The surface this binder covers is mostly greasy: a target helix rich in isoleucine, a loop that follows it, and a patch lined with aromatic and branched side chains, with charged residues scattered around it. It belongs to a peptidyl-prolyl cis-trans isomerase from Bacteroidota, a kind of enzyme that helps proteins fold by flipping the peptide bond before proline. Every structure and every binding outcome below was computed, and none was measured in the laboratory.

Target sequence: MRKYFGIITICIGIISGCNNSKSVEVKPWDLPNNDTLTTASGLKYIIVSQNTNNTQAQKGNAVEVHYTGFLTDGKIFDSSIKRGEPIKFALGQNMVIPGWEEGIALMHEGDKFRLIIPAELGYGEKGAGNTIPQNATLIFDVELIHVN

The binder is a 72-residue miniprotein with three helices. Helix 1 and helix 2 lie against the target's N-terminal helix and loop, while helix 3 and the loop before it meet the aromatic patch.

Starting binder: MSKSEILFLLAIGAKEILEEAIKKMKGENAEEDFEKFIEEVEKKFEENGLSLPAVQRGALRYRFNKFMKSLQ

Predicted starting complex, target first:
């Protein structure tokens, strides 16, 4: 009953190219004492900077986002800065964790937020091997680069 | 679309095939099968000079957890 793994391999295998990313030291942002806000889902966030005159991200937009993700002890588990380009995805298609789907939709182009995502809006009870612990709170410093 | 976007959309389509097979097997070995699927997706990203973003890896886990709850 494992033959569908071969299908997965074939379907993905066509794209060629190499993205050279330079090794870059990244850190969680050093924030002033801004208020932590909480949504009805339990998502928490801190507005680092905001320009509400710019386009707000909505379901159906393609967005470009720079981020650094870290655990509550400060350990970084992922960063688009290290890759050298923002992540690009369609908002509202469940292409990212629920905490991002909700959190990015609060932002306007150019905004910087810290998202504080409880496990149920992230990786849940299972986590991800040695990288994301079980029941982990995930913290992301997020810059919304572009909304299309 | 970027190469990373294309790879992730293919991973979503492949996950649906995995879930259909798990449903036919009444959930037997579902967690092991999902973990092997994730390993294959990560391997494919690596083969293309990329890494699977954690927020997208987490989306696959979230979708799978919802699928498993729907079988109960």
């Amino acid at each position: 009953m494992r033959k569908y793994f071969g299908i997965i391999t074939i379907c993905i295998g066509i794209i060629s190219g190499c993205n050279n990313s330079k090794s870059v030291e990244v850190k969680p942002w050093d924030l002033p004492n801004n208020d932590t806000l909480t949504t009805a889902s339990g998502l928490k966030y801190i507005i680092v900077s905001q320009n509400t005159n710019n386009t707000q991200a909505q379901k159906g937009n393609a967005v470009e986002v720079h981020y650094t993700g870290f655990l509550t002890d400060g350990k970084i588990f992922d960063s688009s800065i290290k890759r050298g380009e923002p992540i690009k995805f369609a908002l509202g298609q469940n292409m990212v964790i629920p905490g991002w789907e909700e959190g990015i939709a609060l932002m306007h182009e150019g905004d910087k937020f810290r998202l504080i995502i409880p496990a149920e809006l992230g990786y849940g009870e299972k986590g991800a091997g040695n990288t994301i612990p079980q029941n982990a709170t995930l913290i992301f410093d997020v810059e919304l680069i572009h909304v299309n | 679309m970027s190469k990373s976007e294309i790879l992730f959309l293919l991973a979503i389509g492949a996950k649906e095939i995995l879930e259909e097979a798990i449903k036919k097997m009444k959930g037997e070995n579902a967690e092991e099968d999902f973990e092997k699927f994730i390993e294959e997706v990560e391997k494919k990203f690596e083969e293309n000079g990329l890494s699977l973003p954690a927020v997208q890896r987490g989306a696959l886990r979230y979708r799978f957890n919802k699928f498993m709850k729907s079988l109960q």

The first step combined Phe37→Leu in helix 2 with Val55→Pro at the start of helix 3. If both went ahead, the parent, here the starting design, was predicted to be outperformed as a binder of the target. Val55 had packed against the target's Val96, Ile97, Trp100 and Phe140. Pro55 kept most of that greasy contact, added Tyr67 and retained the backbone hydrogen bond with Ile97. Phe37 had rested on Ile8, whereas Leu37 held no lasting contact as the pose shifted. A compact, nonpolar proline plausibly suits this patch, though the pair cannot be separated. The double mutant became the parent.

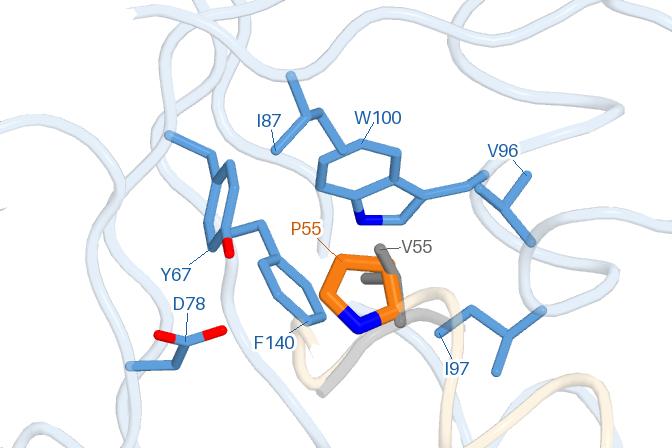
Close-up of Val55→Pro, with the old side chain gray, the new one orange, and the target's Tyr67, Asp78, Ile87, Val96, Ile97, Trp100 and Phe140 blue. Here and below, any dashes link polar atoms that lie close in one sampled model; some don't hold up in repeat predictions, and the text doesn't count them.

The second step paired Leu50→Asn, in the loop before helix 3, with Pro55→Asn. Scoring placed the pair far below the parent in predicted binding. In the parent, Leu50 only brushed the target's Arg83, while Pro55 sat among Tyr67, Val96, Trp100 and Phe140. For the variant, the model could not settle on a placement, so there are no new contacts to compare. Polar asparagine is probably a poor match for the greasy surroundings of position 55, but Leu50 changed too. The parent stayed.

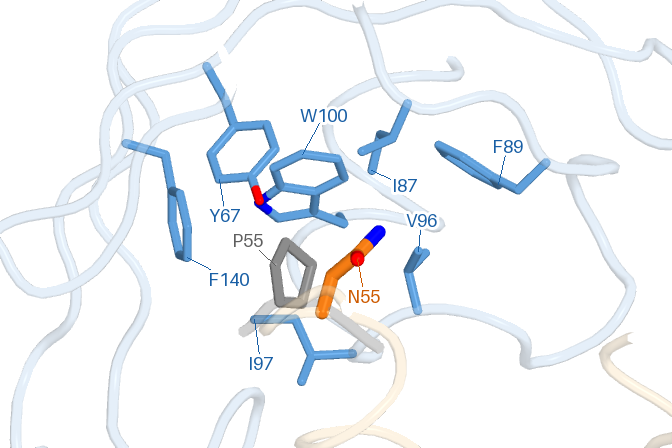
Close-up of Pro55→Asn, laid onto the earlier design's pose, with the target's Tyr67, Ile87, Phe89, Val96, Ile97, Trp100 and Phe140.

Next came Ser2→Tyr, near the binder's N-terminus, and Arg57→Met in helix 3. Versus the parent, the pair was predicted to bind far worse. Met57 still packed on the target's Tyr123, as Arg57 had. Ser2 had scarcely met Glu85, and Tyr2 found no stable partner. Elsewhere, Leu7 lost Arg83 and Arg61 lost Lys126, while Lys3, Ser4 and Leu10 gained contacts with Glu85, Lys88 and Cys11. This mixed exchange does not explain so large a drop. The parent was unchanged.

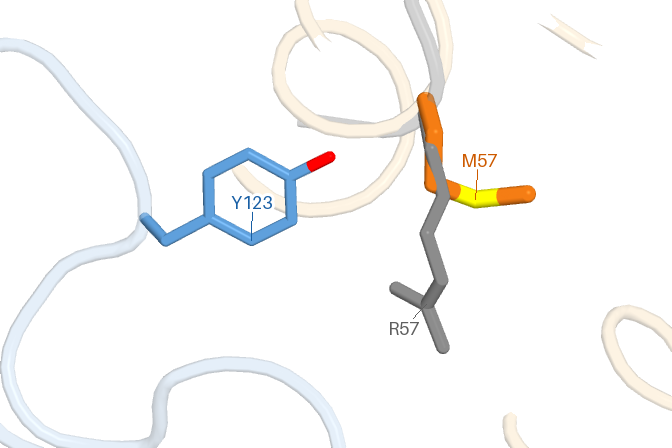
Close-up of Arg57→Met, with the old binder laid onto the new pose and the target's Tyr123.

The fourth step joined Lys15→Arg in helix 1 to Asn65→Gln in helix 3. Together they probably impaired binding severely, according to the prediction. The side chain of Lys15 had hydrogen-bonded to the backbone of the target's Gln93 and packed on Met95; Arg15, with the same positive charge, just skimmed both. Residue 65 touched Tyr123 only lightly before and after, with Gln65 also brushing Lys126. Leu7 lost its contact with Arg83. The weakened contacts at 15 are the clearest change, but they do not prove the cause. The parent was kept.

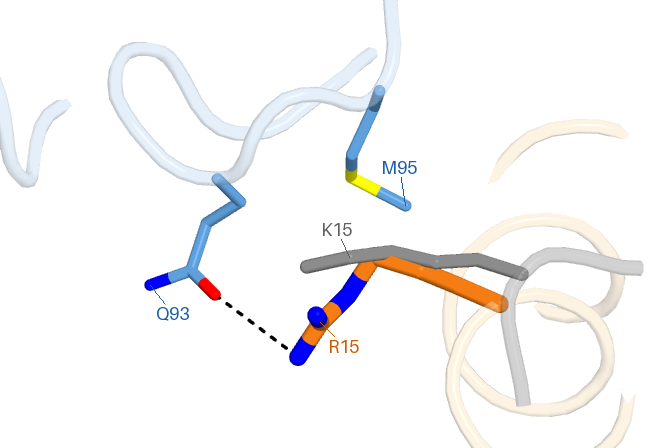
Close-up of Lys15→Arg, with the old binder laid onto the new pose and the target's Gln93 and Met95.

Position 15 changed again in the fifth step, as Lys15→Leu, alongside Arg57→Lys. For this variant, the predicted strength of binding grew. Leu15 made no steady contact with the target, so the hydrogen bond to Gln93 was evidently not indispensable. Lys57 kept the packing on Tyr123 along with the positive charge. The pose shifted: Ser51 gained a hydrogen bond to Arg83 and Gln56 packed on Ile87, while Lys3 and Ser4 lost backbone hydrogen bonds to Glu85, and Leu7 lost Arg83. The new contacts may have outweighed the lost ones. This design became the parent.

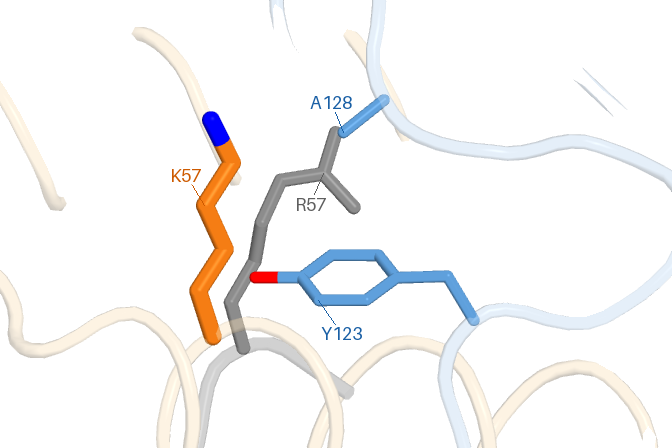
Close-up of Arg57→Lys, with the old binder laid onto the new pose and the target's Tyr123 and Ala128.

The sixth step changed two helix 3 residues, Gln56→Val and Arg61→Gln. If they went ahead, the parent was predicted to remain the better binder. Gln56 had packed on the target's Ile87; Val56 instead made slight contact with Met95 and Val96. Gln61 kept Tyr123 but lost Lys126. Glu5 gained packing on Phe89 and Met95 and a hydrogen bond to the backbone of Ala90, yet Ser51 lost its bond to Arg83. Valine may simply be too short to replace glutamine's contact. The parent stood.

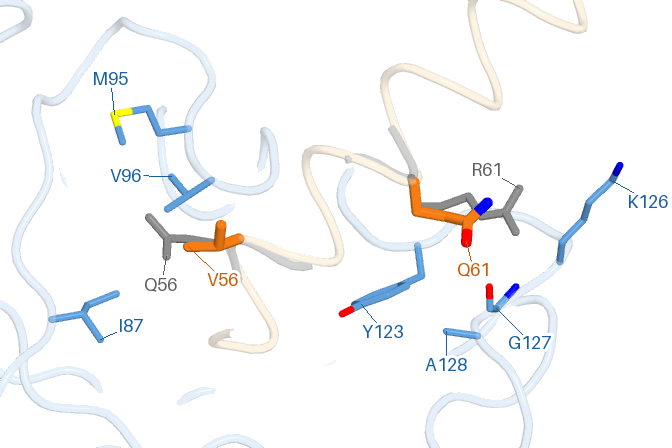
Close-up of Gln56→Val and Arg61→Gln, with the target's Ile87, Met95, Val96, Tyr123, Lys126, Gly127 and Ala128.

In the seventh step, Lys3→Arg and Ser4→Thr altered the start of helix 1. Scoring placed the variant about level with the parent in predicted binding. Lys3 had packed on the target's Ile15 and used its side chain to hydrogen-bond to the backbone of Ser16. Arg3 held neither contact, and Thr4 merely brushed Glu85 where Ser4 had no steady partner. The pose shifted as well. Lys3's contacts therefore seem to contribute little that cannot be made up elsewhere. The parent was not replaced.

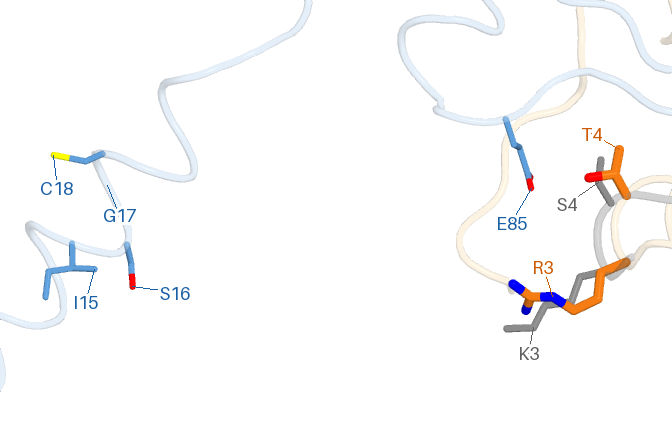
Close-up of Lys3→Arg and Ser4→Thr, with the target's Ile15, Ser16, Gly17, Cys18 and Glu85.

The eighth step put Glu31→Thr in helix 2 together with Leu52→Asn in the loop before helix 3. Versus the parent, the pair was predicted to bind far worse. Neither site had much direct contact: residue 31 lightly touched the target's Lys126 before and after, and residue 52 had no steady partner either way. However, Ser51 lost Arg83 and Lys57 lost Tyr123, while Glu5 gained Met95. Leu52 may matter to the binder's own shape, where a polar asparagine could be unwelcome. The parent remained.

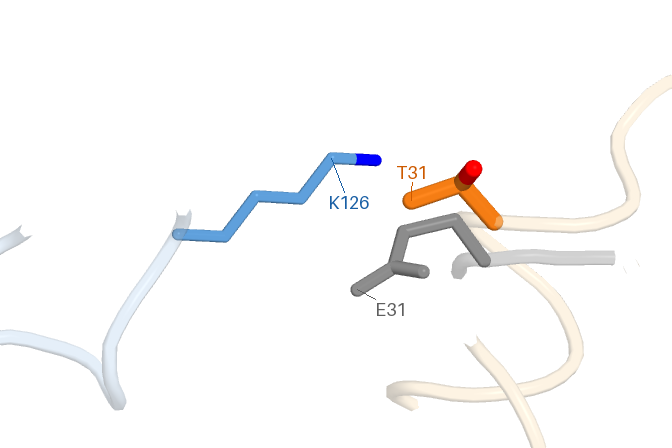
Close-up of Glu31→Thr, with the target's Lys126.

Step nine combined Glu40→Lys in helix 2 with Arg61→Gln. The pair probably made no real difference to binding, by prediction. Glu40 had barely met the target's Phe5, and Lys40 had no lasting contact. Gln61 again kept Tyr123 and gave up Lys126, this time with a shift in pose. Since Arg61 and Lys126 are both positively charged, parting them may cost little. The parent carried on.

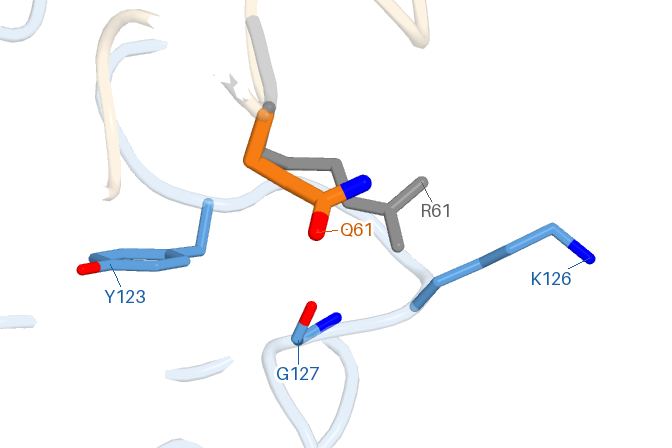
Close-up of Arg61→Gln, with the target's Tyr123, Lys126 and Gly127.

The tenth step made two conservative changes in helix 1, Ile6→Leu and Ala21→Val. For this variant, the predicted strength of binding persisted, about equal to the parent's. Residue 6 had no steady contact with the target in either form. Ala21 had packed on Tyr4, and Val21 did not. So small a side chain as alanine probably contributed little there. The parent was retained.

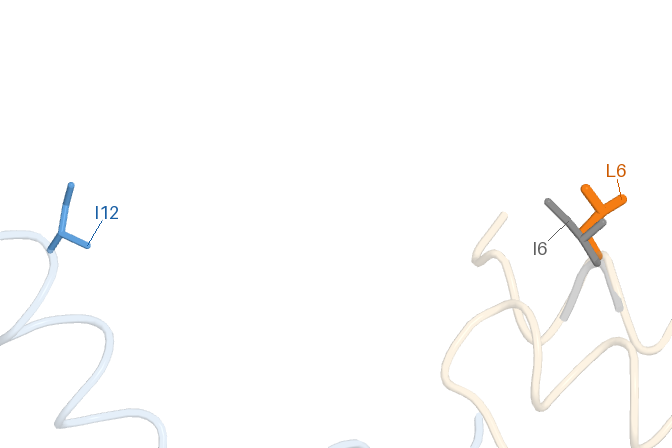
Close-up of Ile6→Leu, with the target's Ile12.

Next, Ile17→Ala in helix 1 was joined to Lys36→Arg in helix 2. If they went ahead, the parent was predicted to be roughly matched as a binder. Ile17 had packed on the target's Ile7 and Lys36 on Phe5; both contacts disappeared, while Ala59 gained one with Met95. That gain may have offset part of the loss, or the lost contacts may have been worth little. The parent did not change.

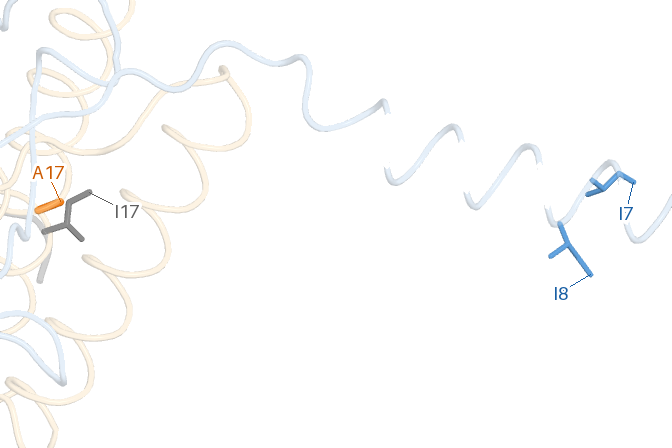
Close-up of Ile17→Ala, with the target's Ile7 and Ile8.

The twelfth step paired Ser51→Thr with Lys57→Arg. Scoring placed it about level with the parent in predicted binding. Ser51's hydrogen bond to the target's Arg83 faded to a slight touch from Thr51. Arg57 packed on Tyr123, as Lys57 had, and also reached Ala128, in a shifted pose. Arginine and lysine are both long and positively charged, which may be why either is tolerated at 57. The parent was kept.

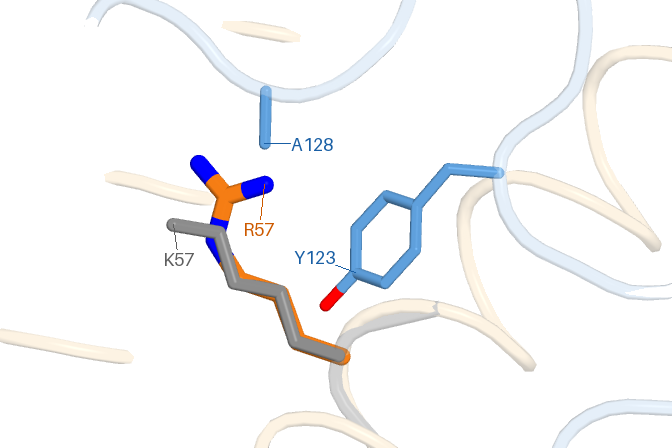
Close-up of Lys57→Arg, with the target's Tyr123 and Ala128.

Step thirteen brought Phe8→Ile in helix 1 and Lys57→Trp in helix 3. Versus the parent, the variant was predicted to bind worse. Phe8 had packed on the target's Met95, which Ile8 hardly met. Trp57 packed on Tyr123 and Ala128, but Gly58 lost its backbone hydrogen bond to Tyr123, and Ser51 lost Arg83. Isoleucine, smaller than phenylalanine, may cover Met95 less well; the tryptophan cannot be excluded as the cause. The parent held its place.

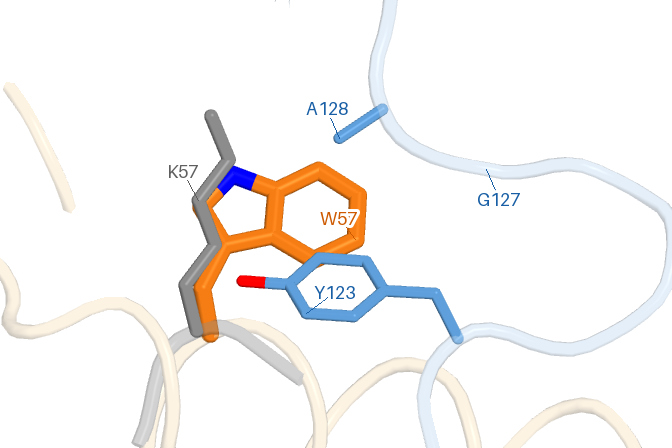
Close-up of Lys57→Trp, with the target's Tyr123, Gly127 and Ala128.

The next step set Asn29→Lys, in a loop, beside Gln56→Thr. Together they probably impaired binding, by prediction. Residue 29 had no steady contact in either form. Thr56 exchanged Gln56's packing on the target's Ile87 for a side-chain hydrogen bond to the backbone of Met95. The pose shifted, Glu5 gained Phe89, Ala90 and Met95, and Ser51 lost Arg83. As with valine, the shorter side chain failed to keep Ile87, a plausible reason for the decline. The parent stayed.

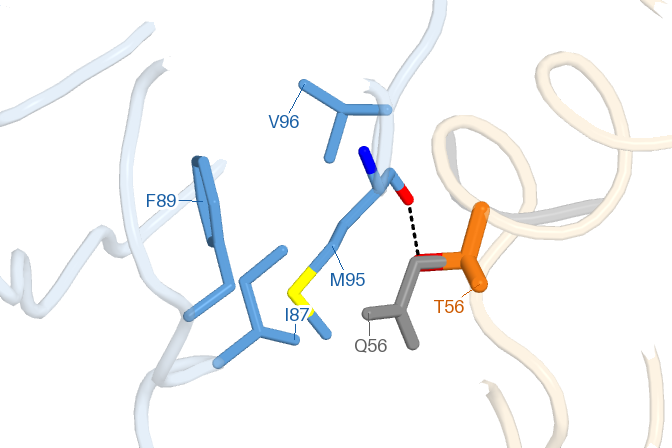
Close-up of Gln56→Thr, with the target's Ile87, Phe89, Met95 and Val96.

The fifteenth step introduced two greasy residues into helix 2, Lys36→Leu and Asn48→Val. For this variant, the predicted strength of binding persisted at about the parent's level. Leu36 only lightly touched the target's Phe5, on which Lys36 had packed. Val48 moved from Ile15 to Ser16 and made a backbone hydrogen bond to Asn19. These exchanges may roughly balance. The parent was unchanged.

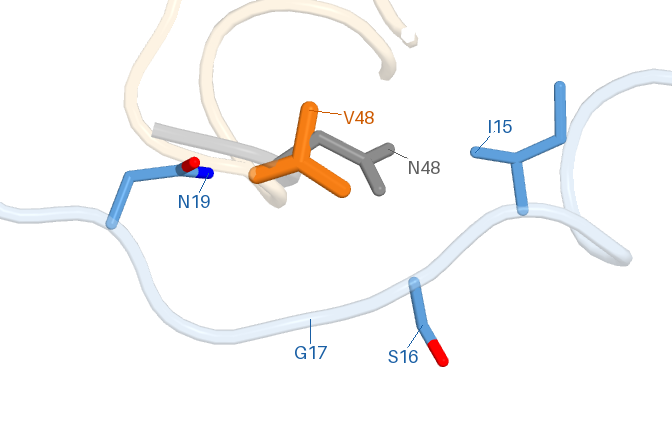
Close-up of Asn48→Val, with the target's Ile15, Ser16, Gly17 and Asn19.

Step sixteen joined Ala14→Asp in helix 1 to Pro53→Tyr in the loop before helix 3. If they went ahead, the parent was predicted to be by far the better binder. Tyr53 packed on the target's Tyr67, Arg83 and Ile87, where Pro53 had met only Ile87. Ala14's slight touch on Ile8 vanished with Asp14, and the pose shifted. A negative charge near that isoleucine is a plausible liability, but the bulky tyrosine may share the blame. The parent remained.

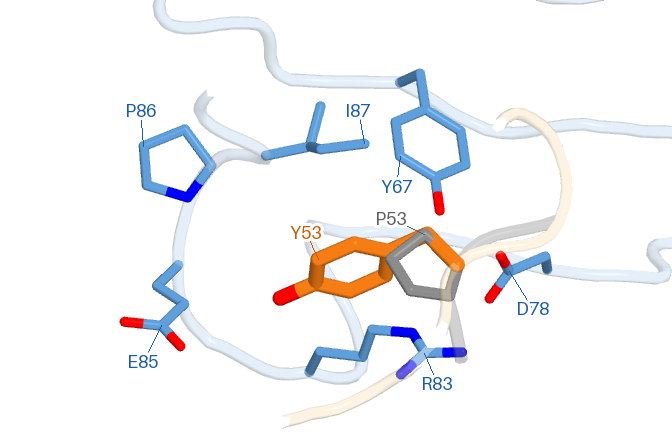
Close-up of Pro53→Tyr, with the target's Tyr67, Asp78, Arg83, Glu85, Pro86 and Ile87.

Then came Leu9→Ile in helix 1 with Pro55→Ile. Scoring placed the pair below the parent in predicted binding. Ile55 kept Pro55's contacts with the target, including the backbone hydrogen bond with Ile97, and added packing on Ile87 and Ile97. Ile9, however, barely met Met95, on which Leu9 had packed. That weakened contact may have contributed, but the wider contact at 55 clearly did not rescue the pair. The parent stood.

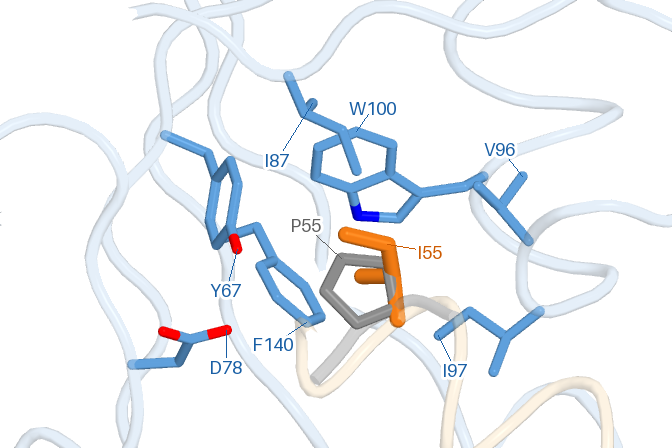
Close-up of Pro55→Ile, with the target's Tyr67, Asp78, Ile87, Val96, Ile97, Trp100 and Phe140.

The eighteenth step combined Asp33→Tyr in helix 2 with Gly58→Ile in helix 3. Versus the parent, the variant was predicted to bind far worse. Ile58 packed on the target's Ile97, Gly122, Tyr123 and Leu138, and Tyr33 on Met1; Ala59 and Tyr62 also gained Ile97 and Leu121. In exchange, Gly58 and Ala54 lost backbone hydrogen bonds to Tyr123, and Lys57 lost its packing there. Glycine's lack of a side chain may be what allows the closer backbone contact. The parent was retained.

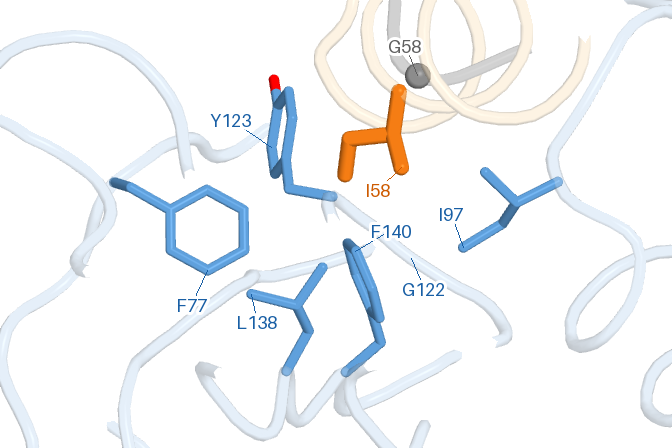
Close-up of Gly58→Ile, with the target's Phe77, Ile97, Gly122, Tyr123, Leu138 and Phe140.

The nineteenth step paired Ile6→Glu in helix 1 with Lys36→Arg in helix 2. Together they probably made no real difference to binding, by prediction. Residue 6 had no steady contact with the target even as a charged glutamate, and Arg36 lost the packing on Phe5. Position 6 probably points away from the target, which would explain its tolerance. The parent was not replaced.

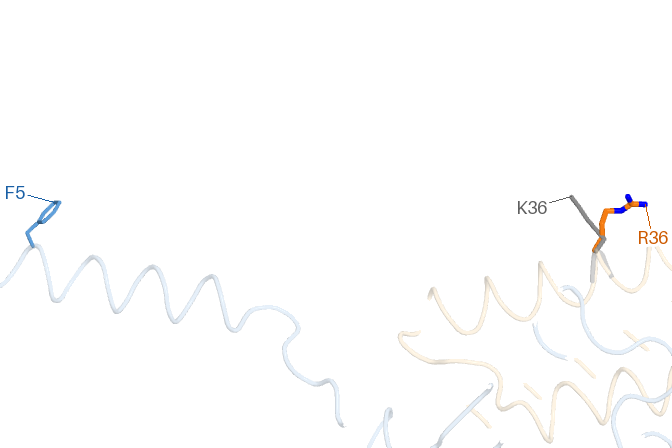
Close-up of Lys36→Arg, with the target's Phe5.

With that the run ended, and the best design overall was the parent from step five, which carries Lys15→Leu, Phe37→Leu, Val55→Pro and Arg57→Lys. It was predicted to bind better than the starting design.

Final binder: MSKSEILFLLAIGALEILEEAIKKMKGENAEEDFEKLIEEVEKKFEENGLSLPAPQKGALRYRFNKFMKSLQ

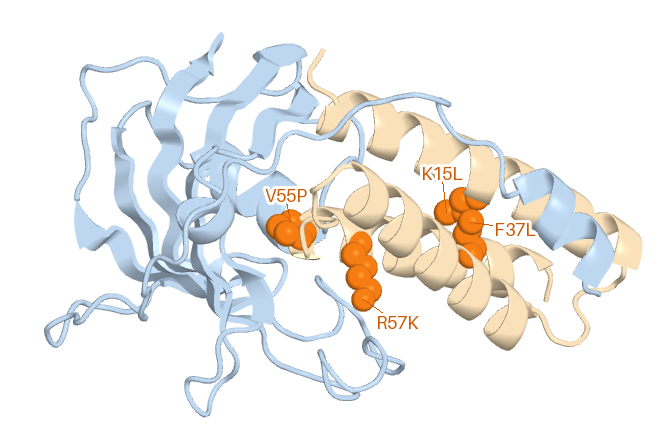
The whole final complex, with the target pale blue, the binder pale orange, and the side chains that differ from the start shown as orange spheres.

Taken together, the predictions favor a binder whose third helix begins with a compact, nonpolar residue against the target's Tyr67, Val96, Trp100 and Phe140. Proline at 55 is the preferred choice; asparagine and isoleucine there both appeared in losing pairs. At 56, a long glutamine that reaches Ile87 is favored over valine or threonine. The case against valine is a little stronger, because its partner mutation, Arg61→Gln, was harmless in another pairing. At 57, lysine or arginine beside Tyr123 looks suitable, while methionine and tryptophan came with losses that their partners may have caused. Glycine at 58, which leaves room for a backbone hydrogen bond to Tyr123, is worth keeping.

On helix 1, the predictions favor large greasy side chains at 8 and 9, phenylalanine and leucine, to cover Met95. Positions 3, 6, 17, 21 and 36 appear forgiving, since changes there left predicted binding about level even when contacts vanished. The features to avoid, each with the doubt that comes from paired mutations, are asparagine in the loop at 50 or 52, aspartate at 14, tyrosine at 53 and a bulky side chain at 58. Extra contacts alone are a poor guide: several variants gained packing and were still predicted to bind worse.